User: The target is a Knr4/Smi1-like domain-containing protein from Actinoplanes.

Target sequence: MTVDEAWVRRWRDAMVGLAERVPVGFQDHFGYPPDEHEIGDAATGRELAGLVGVPESLLVFHRVVGEVRLPDVHVGYWIHRPSLEGDFPHALSDGRRIVVFGSDGGGGMFALPRDADGPVLLLNGGAVVGGVHDADRIEFFAADLPAFLTFLRERTEENLRR

Starting binder: SKRERNKRVVEYLIEELAKAAAKYEYPKPVIENYLMYKARRELGLDKEVLEELKEKLEKLPLDKISVDEAGEIYERVVERVAEED

Predicted complex (target, then binder):
């Protein structure tokens, strides 16, 4: 599915409401204090300039949402704010070029191919040397970025039914 | 006390992470987020210790170590503190 800014704005508005609720009653329920949850303001022009050669869906997303911080939703999920210093060119060991756009609380990394709108891969373990990921495990996590964003919304909704 | 144990974990963790050789190119937030999540969940950090850890991690070049190395350092530190008690 091709994502546009209107779709991302609706996702953002829903997620702001959901993310604000995660910390409420969290410590009483789980026994430790929550971290900060945030659906961040749009990336700046300088931040966007650092996203060279990435899928259009990621650029569209970051024009609306700069970062996502959901540290206490299940295993914890983040979408990273683009670096002002530019993104290091990453690749898989088989030569596929990727952009790492997020991570989970287990140290897994979410990546998109640089030349396709999917799939979203989850890279676990291993090393990153010279920008090359020699991951212990590579999982097809979602068909594309809209599916990944839908997953985050659904996991947040599920967390709130605790 | 649990807070005193956790403060020692934070102290030793920062010391050992600072000694790690810089040789990787991880995206900057990956290691910080990993360690914050692991420590919060496994140690049950109170607000004061949580903020201390976050502040100190932000000052380290965490993009230069691997998730595996960070995890190994964390586990070693936790075991060290447990053995001291």
């Amino acid at each position: 599915m091709t994502v546009d800014e209107a779709w991302v704005r609706r996702w953002r508005d829903a997620m702001v409401g959901l993310a604000e609720r995660v910390p409420v009653g969290f410590q009483d329920h789980f026994g430790y204090p929550p971290d900060e949850h945030e659906i961040g303001d749009a990336a700046t022009g300088r931040e966007l300039a650092g996203l060279v050669g990435v899928p259009e869906s990621l650029l569209v997303f970051h024009r609306v949402v700069g970062e996502v911080r959901l540290p206490d939703v299940h295993v914890g999920y983040w979408i990273h704010r683009p670096s002002l210093e530019g993104d290091f060119p990453h690749a898989l060991s088989d030569g596929r070029r990727i952009v790492v756009f997020g991570s989970d609380g287990g140290g897994g990394m979410f990546a998109l191919p640089r030349d396709a709108d999917g799939p979203v891969l989850l890279l676990n373990g291993g090393a990153v040397v010279g920008g090359v990921h020699d991951a212990d495990r590579i999982e097809f996590f979602a068909a594309d970025l809209p599916a990944f964003l839908t997953f985050l919304r659904e996991r947040t909704e599920e967390n709130l039914r605790r | 006390s649990k807070r005193e144990r956790n403060k020692r974990v934070v102290e030793y963790l920062i010391e050992e992470l600072a000694k790690a050789a810089a040789k990787y190119e991880y995206p900057k937030p990956v290691i910080e987020n990993y360690l914050m999540y692991k420590a919060r969940r496994e140690l049950g950090l109170d607000k004061e210790v949580l903020e201390e850890l976050k502040e100190k991690l932000e000052k380290l070049p965490l993009d230069k170590i691997s998730v595996d190395e960070a995890g190994e350092i964390y586990e070693r530190v936790v075991e060290r503190v447990a053995e001291e008690d």

Every structure and outcome here is predicted, and nothing comes from measurement.

What consequence do the binder swaps P29I, Y34F and Y37F have for binding?

Reply: Predicted binding becomes stronger, so this variant becomes the parent sequence. All three sit in helix 2. Ile29 keeps the contact with target His80, and Phe34 those with target Gly106 and Gly107. Phe37 gives up a hydrogen bond to the target's His74 backbone but gains contact with its Trp78. No single swap can take the credit.

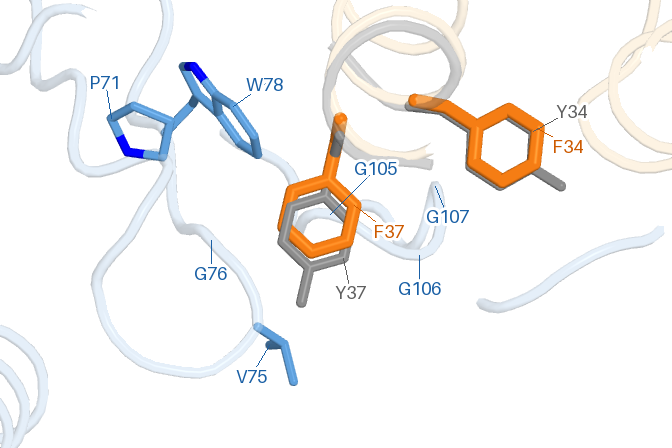
Y37F and Y34F near target Val75, Trp78 and Gly107, with old side chains gray, new ones orange and target residues blue. Only one of the repeated predictions is pictured each time, with dashes for its possible hydrogen bonds; some don't hold up in repeat predictions, and the text doesn't count them.

User: Would ordering Y26L give me a better binder?

Reply: No, a far worse one is predicted. In this binder loop, leucine still touches target Met109 and Val128, but loses tyrosine's hydrogen bond to the target's Gly126 backbone. The ring's reach and its hydroxyl probably matter.

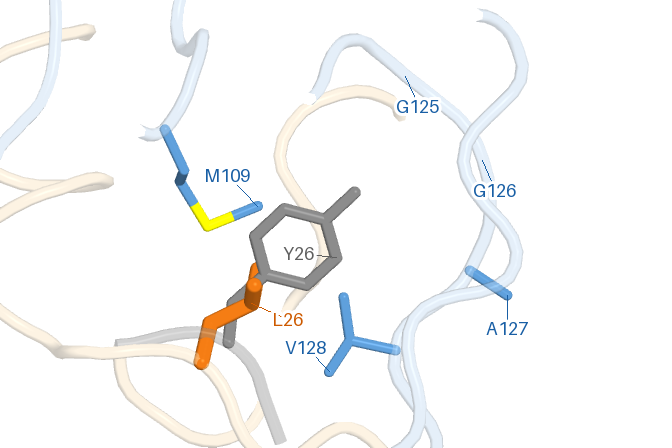
Y26L beside target Met109, Gly126 and Val128.

User: Tell me what R40F does to affinity.

Reply: It lowers predicted affinity sharply. Arg40, in the binder's helix 2, forms salt bridges with target Asp35 and Asp72. Phenylalanine has no charge to offer them, a likely cause, though the variant cannot be placed reliably on the target.

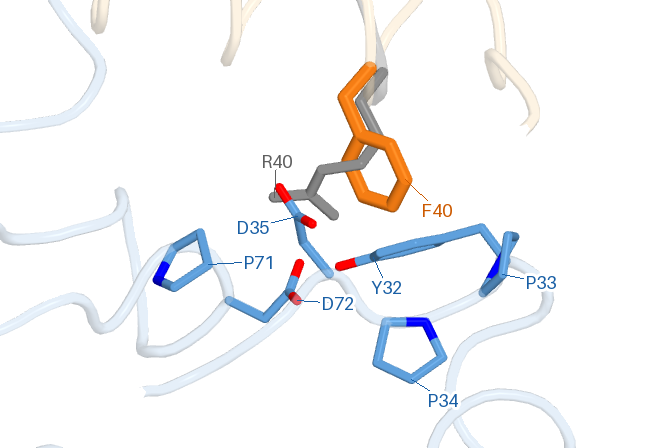
R40F with target Tyr32, Asp35 and Asp72.

User: What verdict would you give R41I with V67R?

Reply: Unfavourable; modelled binding drops steeply. In helix 2, Ile41 still touches target Tyr32 but loses arginine's hydrogen bonds to that residue and to the target backbone at Pro71 and His74. Arg67, in helix 4, adds a bond to the target's Gly106 backbone. The lost bonds may dominate, but this round cannot separate the swaps.

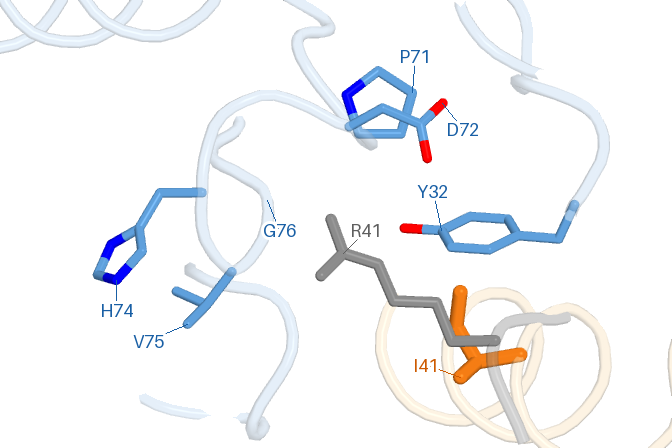
R41I with target Tyr32, Pro71 and His74.

User: How does N33M affect binding?

Reply: Binding is predicted to become much weaker. Both side chains rest against target Trp78 from helix 2, and the small shifts at binder Glu25 do not clearly explain the loss.

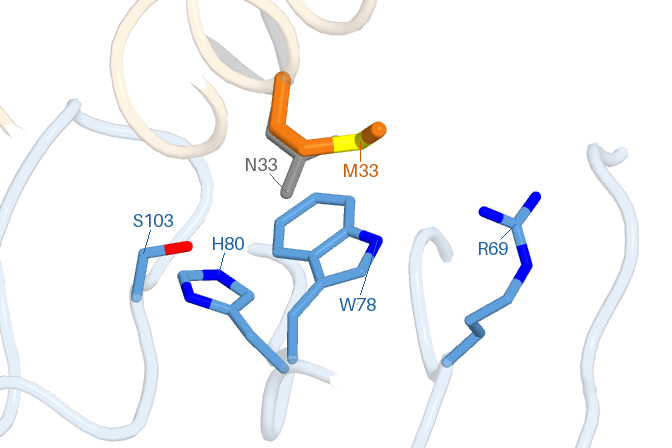
N33M near target Trp78 and His80.

User: Would Y24F be a better binder to order?

Reply: No, a roughly equivalent one is expected, and the parent sequence stays. Either ring at this loop position lies against target Ala127 and Val129, so the hydroxyl seems dispensable.

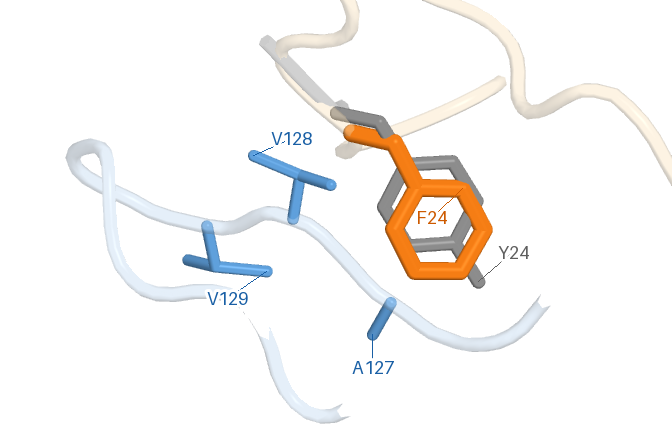
Y24F beside target Ala127, Val128 and Val129.

User: What does A22G do to affinity?

Reply: It raises computed affinity, and Gly22 joins the parent sequence. Neither residue makes lasting contact with the target, so contacts do not explain the gain. Glycine may let the binder's loop adopt a more suitable shape.

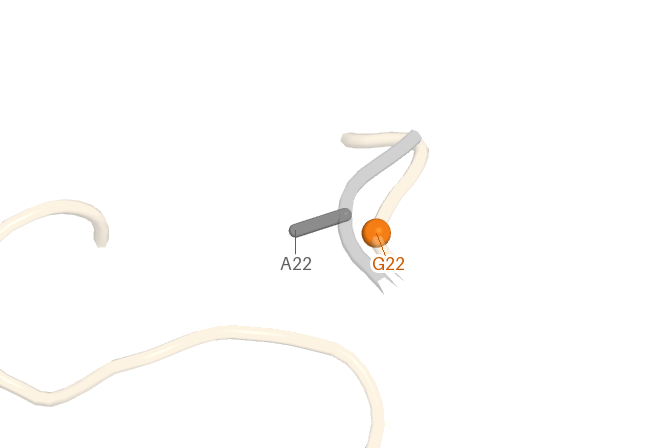
A22G, with no target residue close enough to draw.

User: What is your verdict on F37Y, R40Y and R41L together?

Reply: Strongly unfavourable; predicted binding falls, and no dependable bound arrangement emerges. The swaps restore the hydroxyl at binder position 37 and remove both arginines that engage the target's loops around Asp35 and Asp72. Losing those arginines is the likely problem.

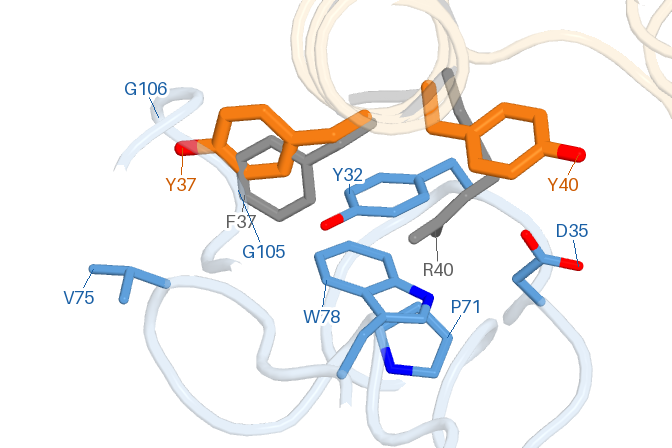
F37Y and R40Y laid onto the parent sequence's pose, near target Asp35, Val75 and Trp78.

User: What consequence does P27I have?

Reply: Modelled binding becomes weaker. This loop position keeps its contact with target His90 but trades the target's Met109 for its Val100. Proline's rigid ring may help shape the loop.

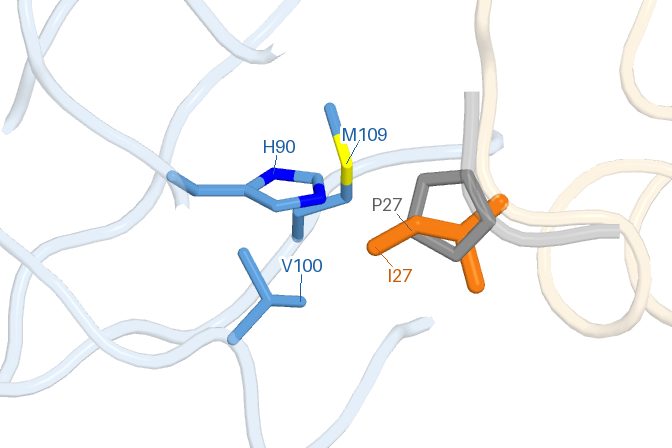
P27I among target His90, Val100 and Met109.

User: Would ordering F34T with R40D improve on what I have?

Reply: No, the prediction is a far worse binder. Thr34 replaces ring contacts at target Gly106 and Gly107 with a hydrogen bond to the latter's backbone. Asp40 loses the salt bridges and puts a negative charge near target Asp72. Repulsion plausibly contributes, although both swaps could be costly.

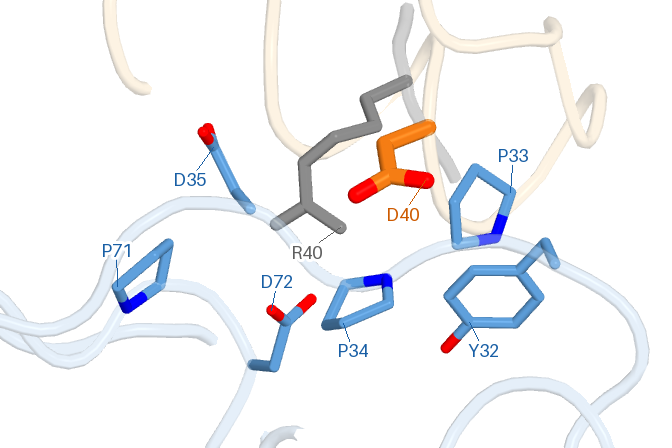
R40D near target Tyr32, Asp35 and Asp72.

User: Tell me what R40P and R41L do to affinity.

Reply: They greatly lower expected affinity and leave the binder's placement uncertain. Neither side chain can reproduce the arginines' salt bridges or hydrogen bonds, and proline may also distort helix 2.

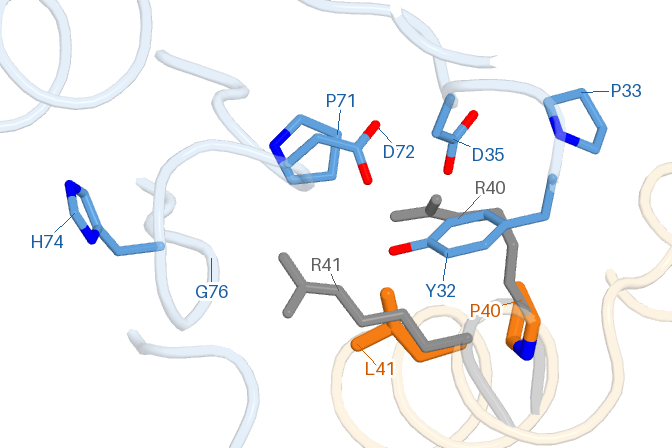
R40P and R41L laid onto the parent sequence's pose, near target Tyr32, Asp35 and Asp72.

User: How would you judge K23L, Y26L and K47H?

Reply: Unfavourable; computed binding goes far down. Loop position 23 only grazes the target around Val129 with either side chain, and position 47 in helix 3 has no consistent contact. Leu26 again loses the bond to the target's Gly126 backbone. Given its earlier result alone, Y26L could account for the drop.

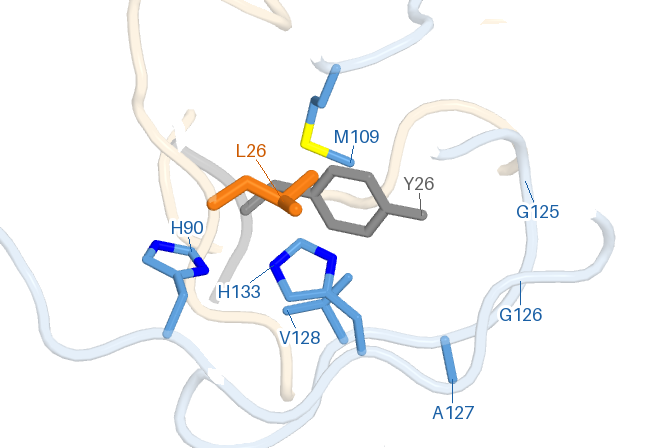
Y26L with target Met109, Gly126 and Val128.

User: What happens to binding with E25Q, P27Y and R41V?

Reply: It becomes much weaker in the prediction. Gln25 touches target Phe88 but loses the loop's hydrogen bonds to the target backbone at Val128, Gly130 and Gly131. Tyr27 gains a bond to target Asp87 while leaving target Met109, and Val41 lacks arginine's hydrogen bonds. Any of these could contribute.

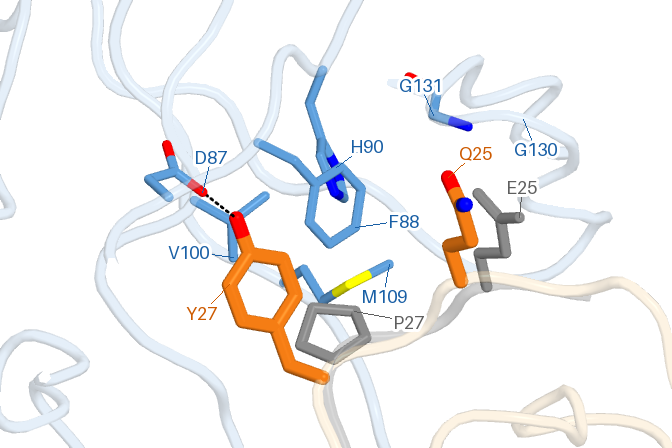
E25Q and P27Y near target Asp87, Phe88, Met109 and Gly130.

User: Would ordering F37N with D68H give me a better binder?

Reply: Yes, a far better one is predicted, and both swaps enter the parent sequence. Where Phe37 lies against target Val75, Trp78 and Gly105, Asn37 hydrogen-bonds to the target backbone at Pro71 and Val75. In helix 4, His68 makes no persistent contact but removes a negative charge near target Asp136. New bonds and reduced repulsion may both help; this round isolates neither.

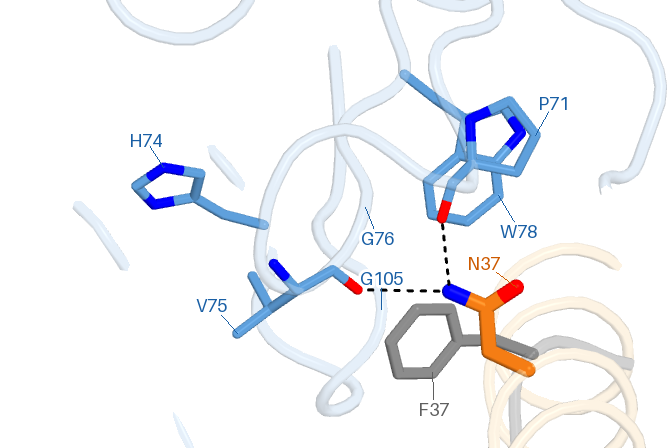
F37N with target Pro71, Val75 and Trp78.

User: What does R41V alone do to affinity?

Reply: It lowers predicted affinity by a wide margin. Valine still touches target Tyr32, but the hydrogen bonds to that residue and to the target's Pro71 and His74 backbone disappear. Nonpolar contact alone appears insufficient here.

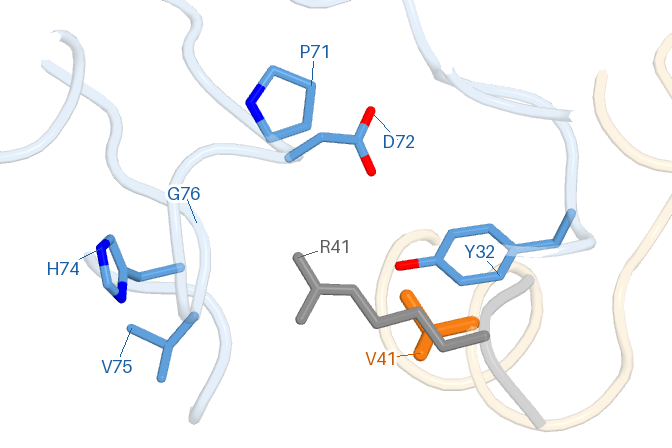
R41V beside target Tyr32, Pro71 and His74.

User: What verdict would you give N33V, R41Y and V67L?

Reply: Unfavourable; modelled binding falls heavily, with no trustworthy pose to show new contacts. In the parent sequence, Asn33 meets target Trp78, Val67 meets target Gly107, and Arg41 supplies its hydrogen bonds. Losing Arg41 may be enough, though the other swaps could add to the damage.

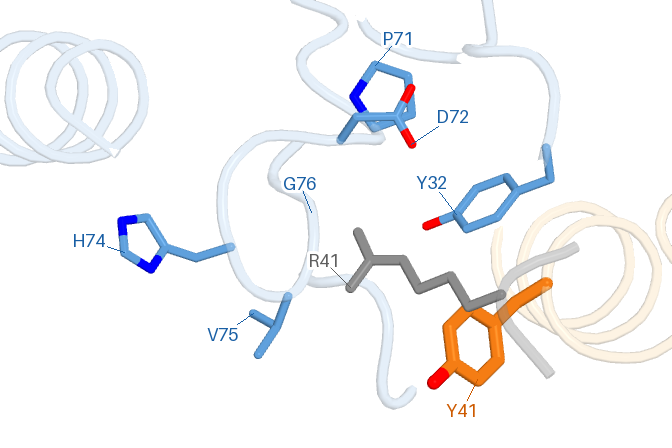
R41Y near target Tyr32, Pro71 and His74.

User: Which variant ranks highest, and what does this target want from a binder?

Reply: The best carries A22G, P29I, Y34F, Y37N and D68H relative to the start. It is predicted to bind far better, with a confidently modelled interface.

Its sequence: SKRERNKRVVEYLIEELAKAAGKYEYPKIVIENFLMNKARRELGLDKEVLEELKEKLEKLPLDKISVHEAGEIYERVVERVAEED

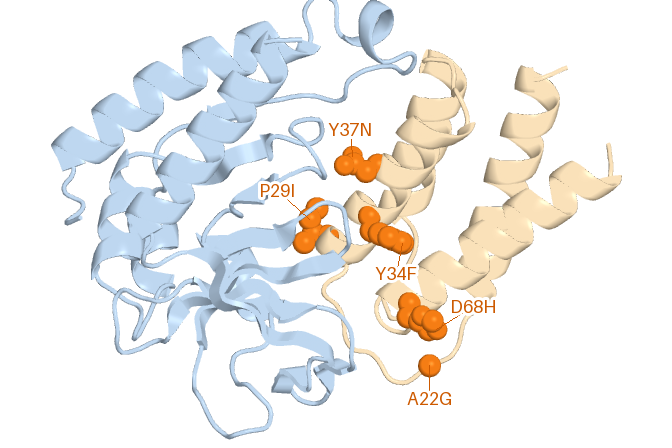
The whole final complex, with the target pale blue, the binder pale orange and side chains that differ from the start as orange spheres.

The predictions favor a polar cluster on the binder's helix 2. Arg40 pairs with target Asp72, while Arg41 hydrogen-bonds to target Tyr32 and the Pro71 and His74 backbone. Asn37 adds bonds to the same target loop, though its benefit is seen only alongside His68. From helix 3, Lys54 forms a salt bridge with target Asp35.

In the binder's loop, they favor Gly22, Pro27 against target Met109, and Tyr26, which combines contact with Met109 and a bond to the target backbone. Binder Glu25 pairs backbone to backbone with target Val128, and position 24 accepts tyrosine or phenylalanine. Binder Ile29, Val30, Phe34 and Val67 supply nonpolar contacts, and Asn33 is preferred to methionine against target Trp78.

The predictions argue against replacing either interface arginine with a hydrophobic residue, shortening Tyr26 to leucine, exchanging Pro27 for a bulkier side chain and, more tentatively, placing negative charge near target Asp72 or Asp136.